Nanobody substitutions at an interface with the endoribonuclease YbeY

The starting design is a nanobody (VHH) modelled against endoribonuclease YbeY from a candidate division KSB1 bacterium, lying across several strands and an adjacent helical region. All structures and effects here are computational: a prediction, not an experiment, decides each outcome.

Target sequence: MAGLLEKIWQAHGANAAEVEVQFVAEAMICSLHEQFLQDPSPTDIITFDLGVTPDHRRLALLCICPAVAARHARRFHTTLRREIHRLIVHGILHLLGYDDHDPGRRRRMRYRERAILKQLAV

Starting nanobody: QVQLVESGGGLVQAGGSLRLSCAASGFTILGRGLAWYRQAPGKEREWVAAIITFLEFTKYADSVKGRFTISRDNAKNTVYLQMNSLKPEDTAVYYCYVRLGDDYWGQGTQVTVSA

Computed backbone of the complex, before any changes:
Amino acid sequence: MAGLLEKIWQAHGANAAEVEVQFVAEAMICSLHEQFLQDPSPTDIITFDLGVTPDHRRLALLCICPAVAARHARRFHTTLRREIHRLIVHGILHLLGYDDHDPGRRRRMRYRERAILKQLAV
Amino acid sequence: QVQLVESGGGLVQAGGSLRLSCAASGFTILGRGLAWYRQAPGKEREWVAAIITFLEFTKYADSVKGRFTISRDNAKNTVYLQMNSLKPEDTAVYYCYVRLGDDYWGQGTQVTVSA
Repeated sequence: MAGLLEKIWQAHGANAAEVEVQFVAEAMICSLHEQFLQDPSPTDIITFDLGVTPDHRRLALLCICPAVAARHARRFHTTLRREIHRLIVHGILHLLGYDDHDPGRRRRMRYRERAILKQLAV
Repeated sequence: QVQLVESGGGLVQAGGSLRLSCAASGFTILGRGLAWYRQAPGKEREWVAAIITFLEFTKYADSVKGRFTISRDNAKNTVYLQMNSLKPEDTAVYYCYVRLGDDYWGQGTQVTVSA
């Protein structure tokens, strides 16, 4: 995990966040989803923004559900490893201010996401 | 209506202990990430510790690891910072923080550690 995050920051051009990744079971992520967003449905990732560290980087925890990610990997005809990498990059882009509220913002976010993943050779 | 209120600060000799409280109102802390920050005179505000109240997740700045413990009481809607083995360098105003779309800070509580 630390090696992957280092490569993501190299592709981005600066280490802009201190990110922790935690893998959780589907029951746990559904409980978090309900508590955080009042929606108990399964989701593949939830991001907790914890503010700015003394070195001016964003501190965040990414909670990822491998069971949900595995189902998505099968649907998208990719591997679980590639899907988890995509989810981590996606979560980091949200921390950096990207969003997917509308089609235009979603397209910009997807473009950046693909660019980073390409540089990771995945 | 979101409000964070810190308490428990004071004057203590080096090596002593204090327990800070952050009482939240206007939202429930359950399932949220909360953090303690501190600001010494003439310095930038710095992160100290963080907790996600539903997970068993805690994280600490290197300068306080092994000495400080963040915890919570969800029934009291309160987050705590137990500060042990205090040093003069720990002297600061301590702030509670949460992000609920916007950033919310408490008013701060003064901790003064004398040599």

Numbering is sequential along each chain, with no antibody scheme. In CDR2, Phe54 and Leu55 rest on the target's helical region, while Ile52, Phe57 and Lys59 meet its strands. CDR1, CDR3 and framework residues, including Tyr37 and Trp47, add further contacts. Each mutant is made from and compared with the template, the best design so far.

The first mutant is G31S/G33A/F54Y/R99K. The glycines only graze the target, Phe54 packs on target Met28, Ser31 and Leu32, and Arg99 forms a salt bridge with target Asp49. Predicted affinity is essentially unchanged. Tyr54 shifts toward target Ser31 and Gln35, and Lys99 touches target Asp49 without the salt bridge. These positions seem tolerant, although gains and losses could cancel.

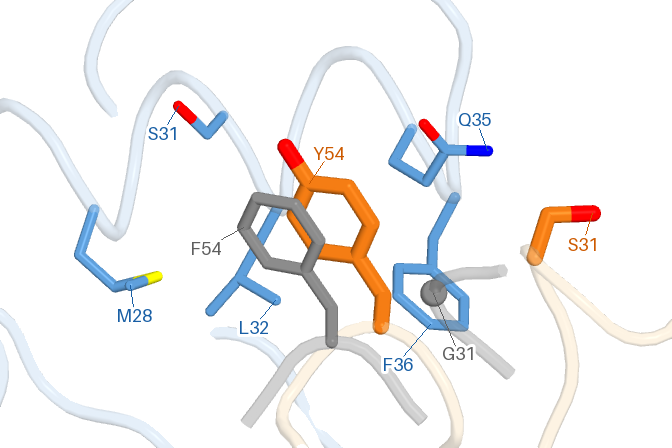
F54Y and G31S near target Met28, Ser31, Leu32 and Gln35, with old side chains gray, new ones orange and target residues blue. Throughout, dashed lines are the polar contacts of just the one model drawn; the text follows the consensus of the predictions, so the two can differ.

F57I/R99K replaces the ring lying on target Glu20 and Leu61, along with the arginine paired with target Asp49. It is a poorer predicted binder, with no reliable placement on the target. Since R99K was tolerated in the previous combination, suspicion falls on Ile57, which may cover the strands less well than a flat ring.

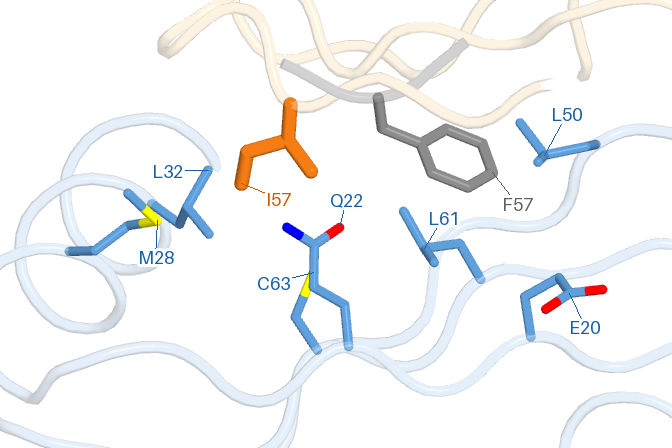
F57I near target Glu20, Leu50 and Leu61.

In G33L/Y97F, the original glycine brushes target Phe48 and Leu50, and the tyrosine rests on target Leu50 and Gly51. The pair is predicted to impair binding, and the bound arrangement becomes uncertain. A branched leucine might crowd the interface, or the tyrosine hydroxyl might matter; the two cannot be separated.

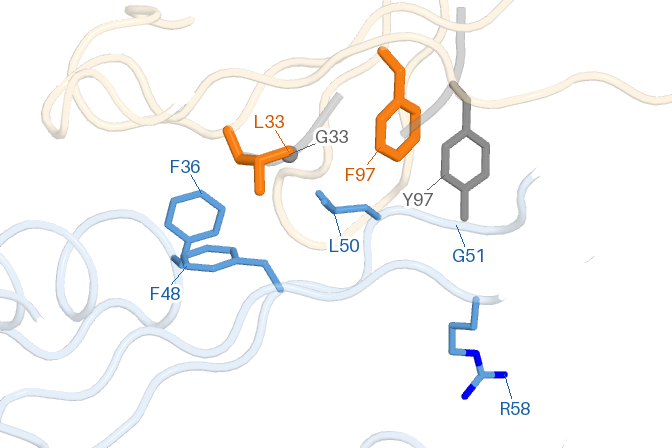
G33L and Y97F near target Phe48, Leu50 and Gly51.

G31S/G33Q/F54M/F57Y changes the two lightly contacting glycines, the phenylalanine on the target's helical region and the one over target Glu20 and Leu61. Predicted affinity is higher, and this mutant becomes the template. Binder Ser31 hydrogen bonds to target Gln35, and Gln33 to the backbone of target Asp49. Met54 packs on target Ser31, Leu32 and Gln35. Tyr57 keeps the ring's contacts, reaches target Leu50 and hydrogen bonds to target Glu20. Elsewhere, Arg32 and Trp47 gain hydrogen bonds to the target backbone, while Tyr37 loses its own and Leu30 leaves target Gln35. Better pairing of polar groups plausibly explains the gain, but no single substitution can be credited.

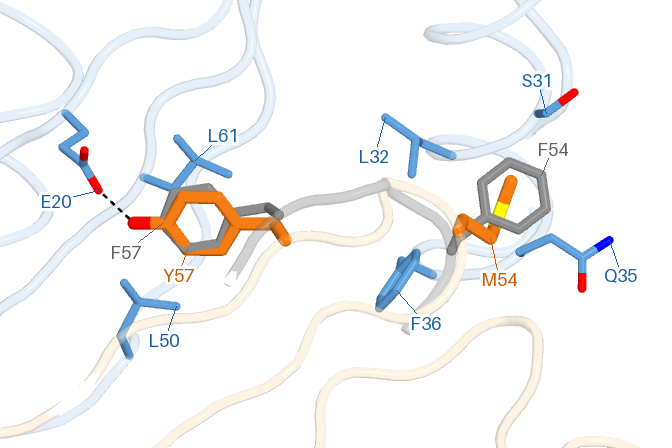
F54M and F57Y near target Glu20, Leu32, Gln35 and Leu61.

I52V/L55Y/Y57E/K59G alters much of CDR2. In the template, Ile52 touches target Phe48, Leu55 touches target Met28 and Leu32, Tyr57 bonds to target Glu20, and Lys59 forms salt bridges with target Glu18 and Glu20. Predicted affinity is far lower, and no convincing complex emerges. Removing a positive charge and adding a negative one beside the target's glutamates is probably unfavorable, and the altered packing may add to the cost.

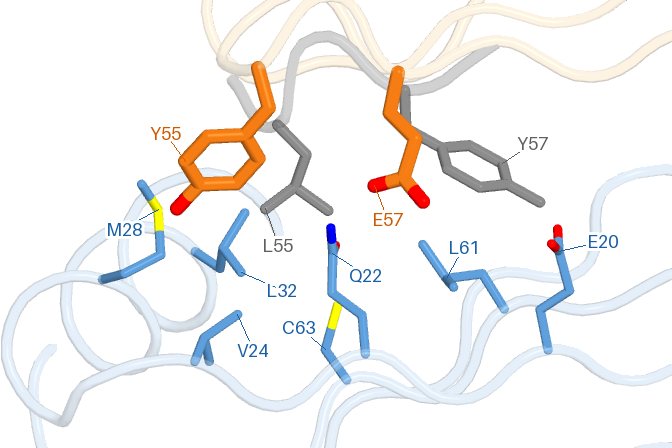
L55Y and Y57E overlaid on the template's pose, near target Glu20, Met28, Leu32 and Leu61.

T53P replaces a CDR2 threonine that has no persistent contact with the target. The substitution is predicted to improve binding and is carried forward. Pro53 makes no steady contact either, but nearby Leu55 now also packs on target Phe48. Proline restricts the backbone, so it may hold the loop in a shape that seats its neighbors better.

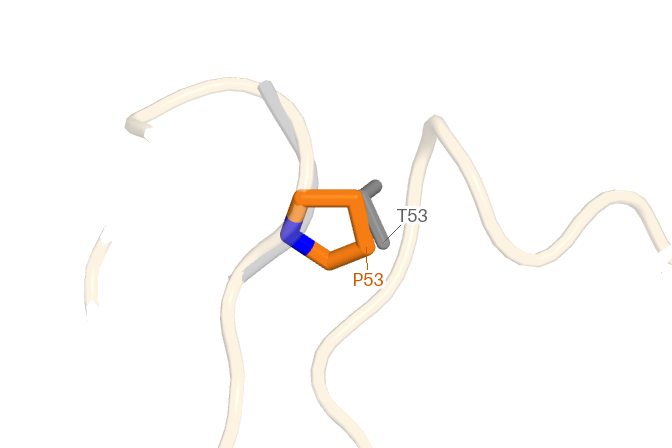
T53P, with no target residue close enough to be drawn.

In L55I/K59G, the original leucine sits among target Met28, Leu32, Phe48 and Cys63, and the lysine pairs with target Glu18 and Glu20. The result is a poorer predicted binder. Ile55 no longer reaches target Phe48 or Cys63, Gly59 loses the salt bridges, and binder Asp62 ends up near the like charge of target Glu18. Shallower packing and poorer charge matching could both contribute.

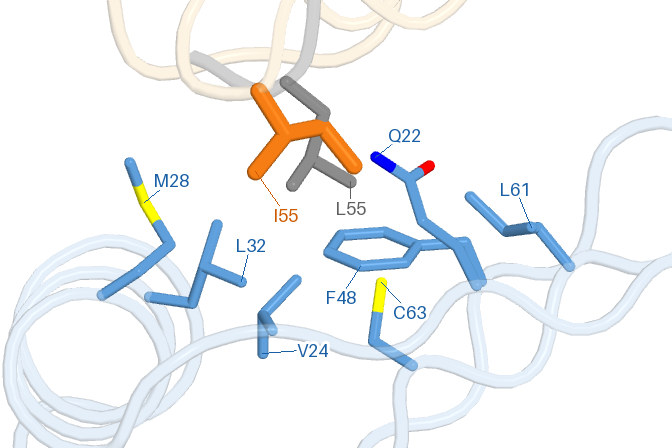
L55I near target Met28, Leu32, Phe48 and Cys63.

Y57T exchanges the tyrosine that bonds to target Glu20 and covers target Leu50 and Leu61. Predicted affinity is much lower, with no dependable binding mode. This single substitution shows how much the modelled interface relies on Tyr57. Threonine also carries a hydroxyl, but is probably too short to reach the glutamate or cover the leucines.

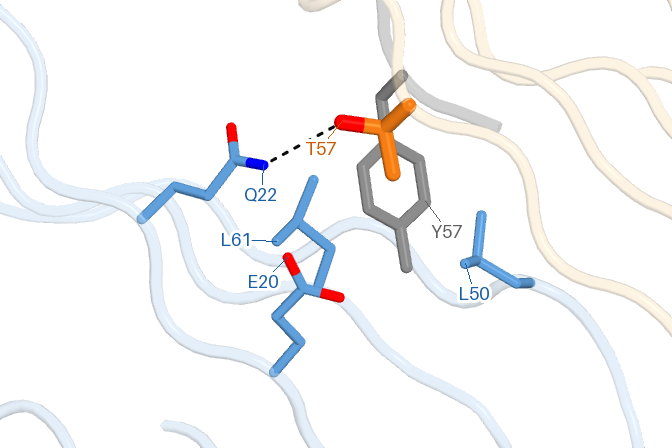
Y57T near target Glu20, Gln22, Leu50 and Leu61.

R99N changes the CDR3 arginine, which in the current template no longer holds a steady target contact. Predicted binding stays about level, and the template is retained. Asn99 also stays clear of the target, suggesting that the original salt bridge plays no part in the present arrangement.

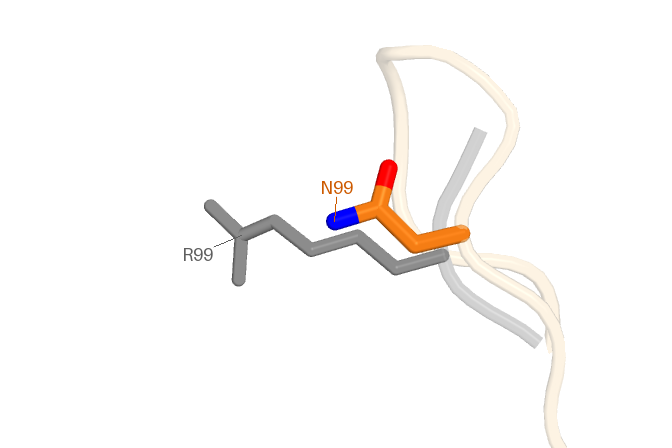
R99N, with no target residue near enough to show.

S31D/I52L/L55A/Y57V replaces the binder's contacts with target Gln35, Phe48, the patch around Leu32, and the Glu20 region, respectively. It is a far poorer predicted binder and finds no well-defined position on the target. Losing the tyrosine could be enough, given Y57T, and alanine would leave the space around position 55 underfilled. The effects of Asp31 and Leu52 remain unknown.

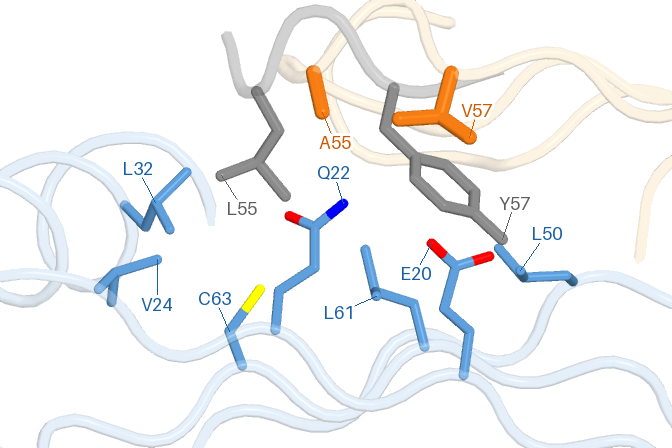
L55A and Y57V near target Glu20, Leu32, Leu61 and Cys63.

R32K swaps the CDR1 arginine that hydrogen bonds to the backbone of target Gln35. The change is roughly neutral for predicted binding and is not kept. Lys32 only skims target Gln35 and Phe36, so the hydrogen bond appears to contribute little.

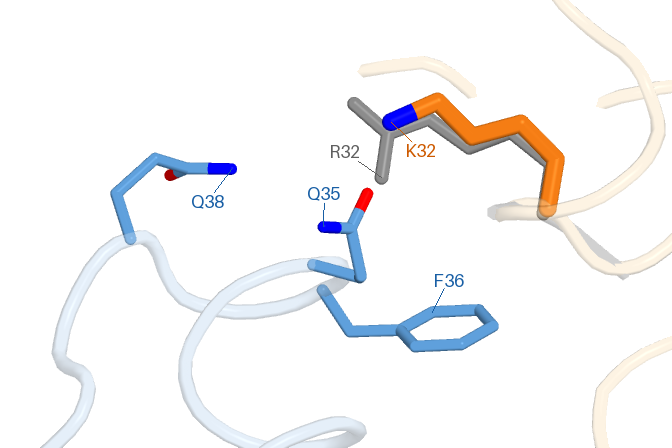
R32K near target Gln35, Phe36 and Gln38.

S31A removes the hydroxyl from the binder serine, which now simply packs on target Gln35. Predicted affinity hardly moves, and the serine stays. Ala31 makes the same contact, so a small side chain seems sufficient here.

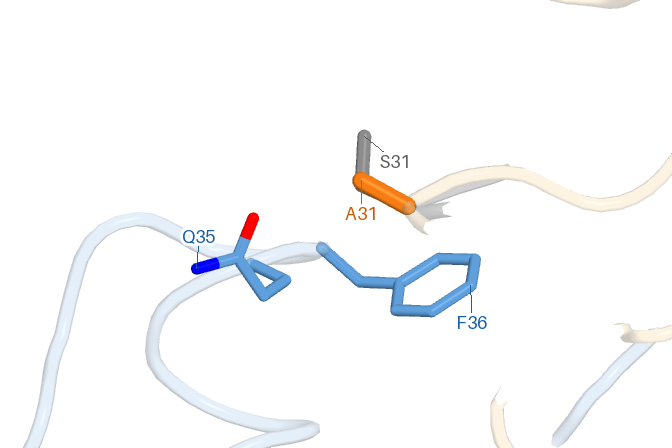
S31A beside target Gln35 and Phe36.

Y57F/K59W changes the tyrosine bonded to target Glu20 and the lysine paired with target Glu18 and Glu20. Together they are predicted to impair binding severely. Phe57 keeps the ring's packing, and Trp59 spreads over target Glu18, Val19, Glu20, Leu50, Leu59 and Ala60, but the hydrogen bond and salt bridges are gone. The broader contact apparently cannot compensate for covering acidic groups without polar partners. Phe57 was accommodated in the starting design, which points toward Trp59 without isolating it.

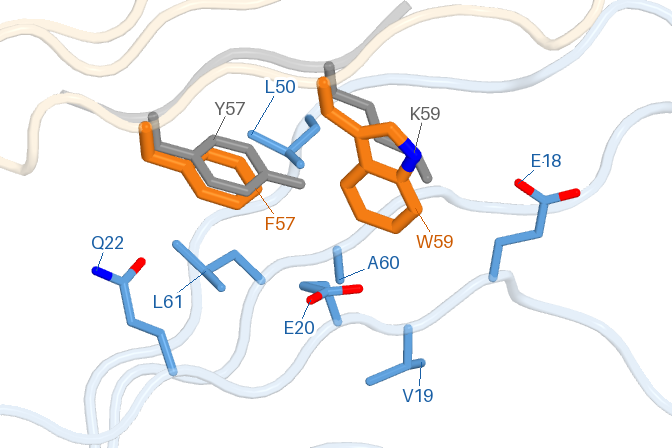
K59W and Y57F near target Glu18, Glu20, Leu50 and Leu61.

I52Y/M54Q/L55Y/K59Q replaces the three nonpolar residues that pack on target Phe48 and the helical region, plus the lysine at the target's glutamates. Predicted affinity is far lower, and the model cannot place the nanobody with confidence. Two tyrosines may be too bulky for this patch, and glutamine lacks the lysine's charge, though the individual effects are unresolved.

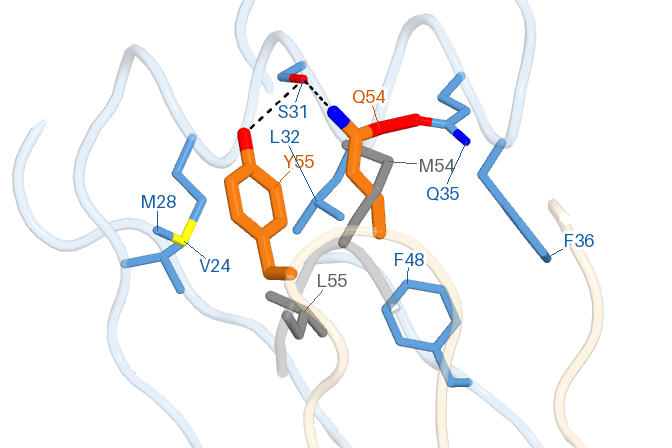
L55Y and M54Q near target Met28, Leu32, Gln35 and Phe48.

I29V/L30Y changes two CDR1 residues that have no lasting target contact in the template. This mutant is a better predicted binder and becomes the template. Neither Val29 nor Tyr30 makes steady contact, so the contacts do not explain the gain. An indirect effect on loop shape is possible.

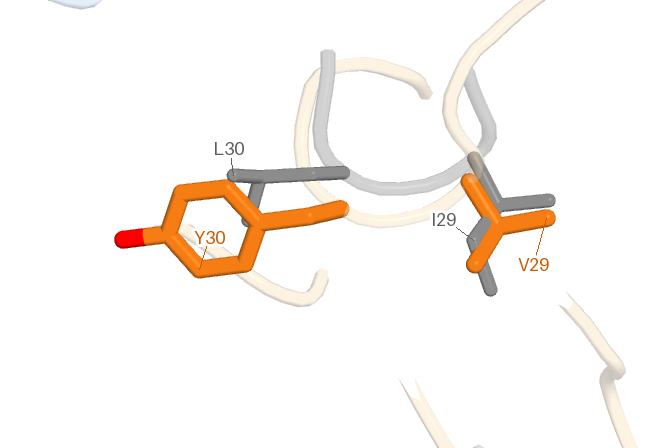
I29V and L30Y, with no target residue within drawing range.

Y57N substitutes asparagine for the tyrosine lying across target Glu20, Leu50 and Leu61. Predicted affinity is much lower, and no trustworthy bound arrangement remains. Asparagine can donate hydrogen bonds, but like threonine it lacks the ring's reach and surface, which this site seems to need.

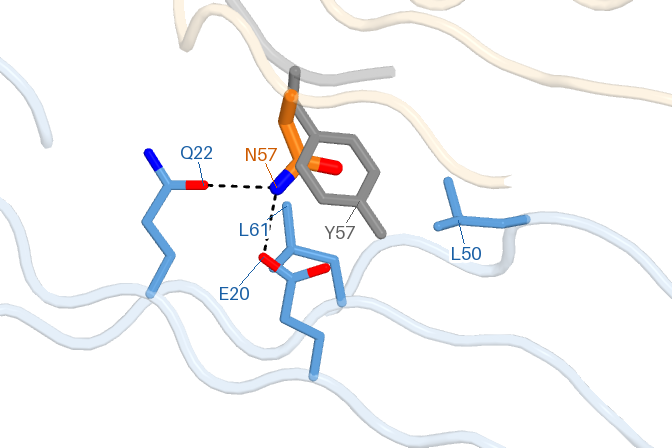
Y57N near target Glu20, Gln22, Leu50 and Leu61.

The best design overall carries I29V/L30Y/G31S/G33Q/T53P/F54M/F57Y. It is a far better predicted binder than the starting design, and its modelled interface is moderately confident.

Final nanobody: QVQLVESGGGLVQAGGSLRLSCAASGFTVYSRQLAWYRQAPGKEREWVAAIIPMLEYTKYADSVKGRFTISRDNAKNTVYLQMNSLKPEDTAVYYCYVRLGDDYWGQGTQVTVSA

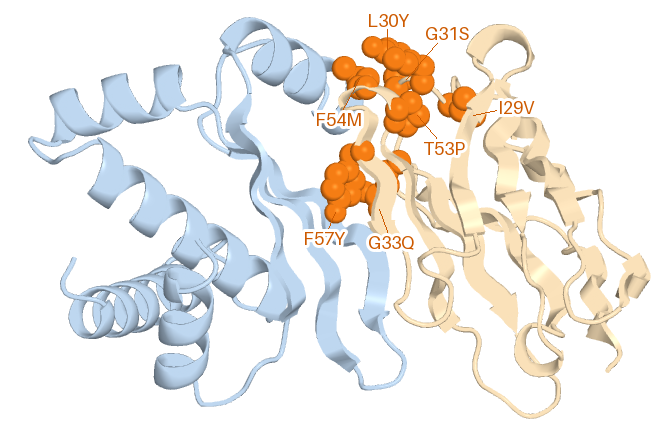
The final complex, with the target pale blue, the binder pale orange and side chains that differ from the start as orange spheres.

The predictions favor an interface carried by CDR2. The clearest preference is an aromatic ring at binder position 57, with tyrosine able both to cover target Leu50 and Leu61 and to bond to target Glu20. Lys59 suits target Glu18 and Glu20; every mutant lacking it has lower predicted affinity, although each has other substitutions too. Ile52, Met54 and Leu55 supply medium-sized nonpolar side chains for target Phe48 and the helical region, helped indirectly by Pro53. Gln33 and Trp47 provide hydrogen bonds to the target backbone, and the Val29/Tyr30 pair is favored for unclear reasons. Positions 31, 32 and 99 tolerate the single changes tried. The predictions argue against small side chains at 57 and, less firmly, against acidic or bulky uncharged residues facing the target's glutamates and against reshaping Leu55.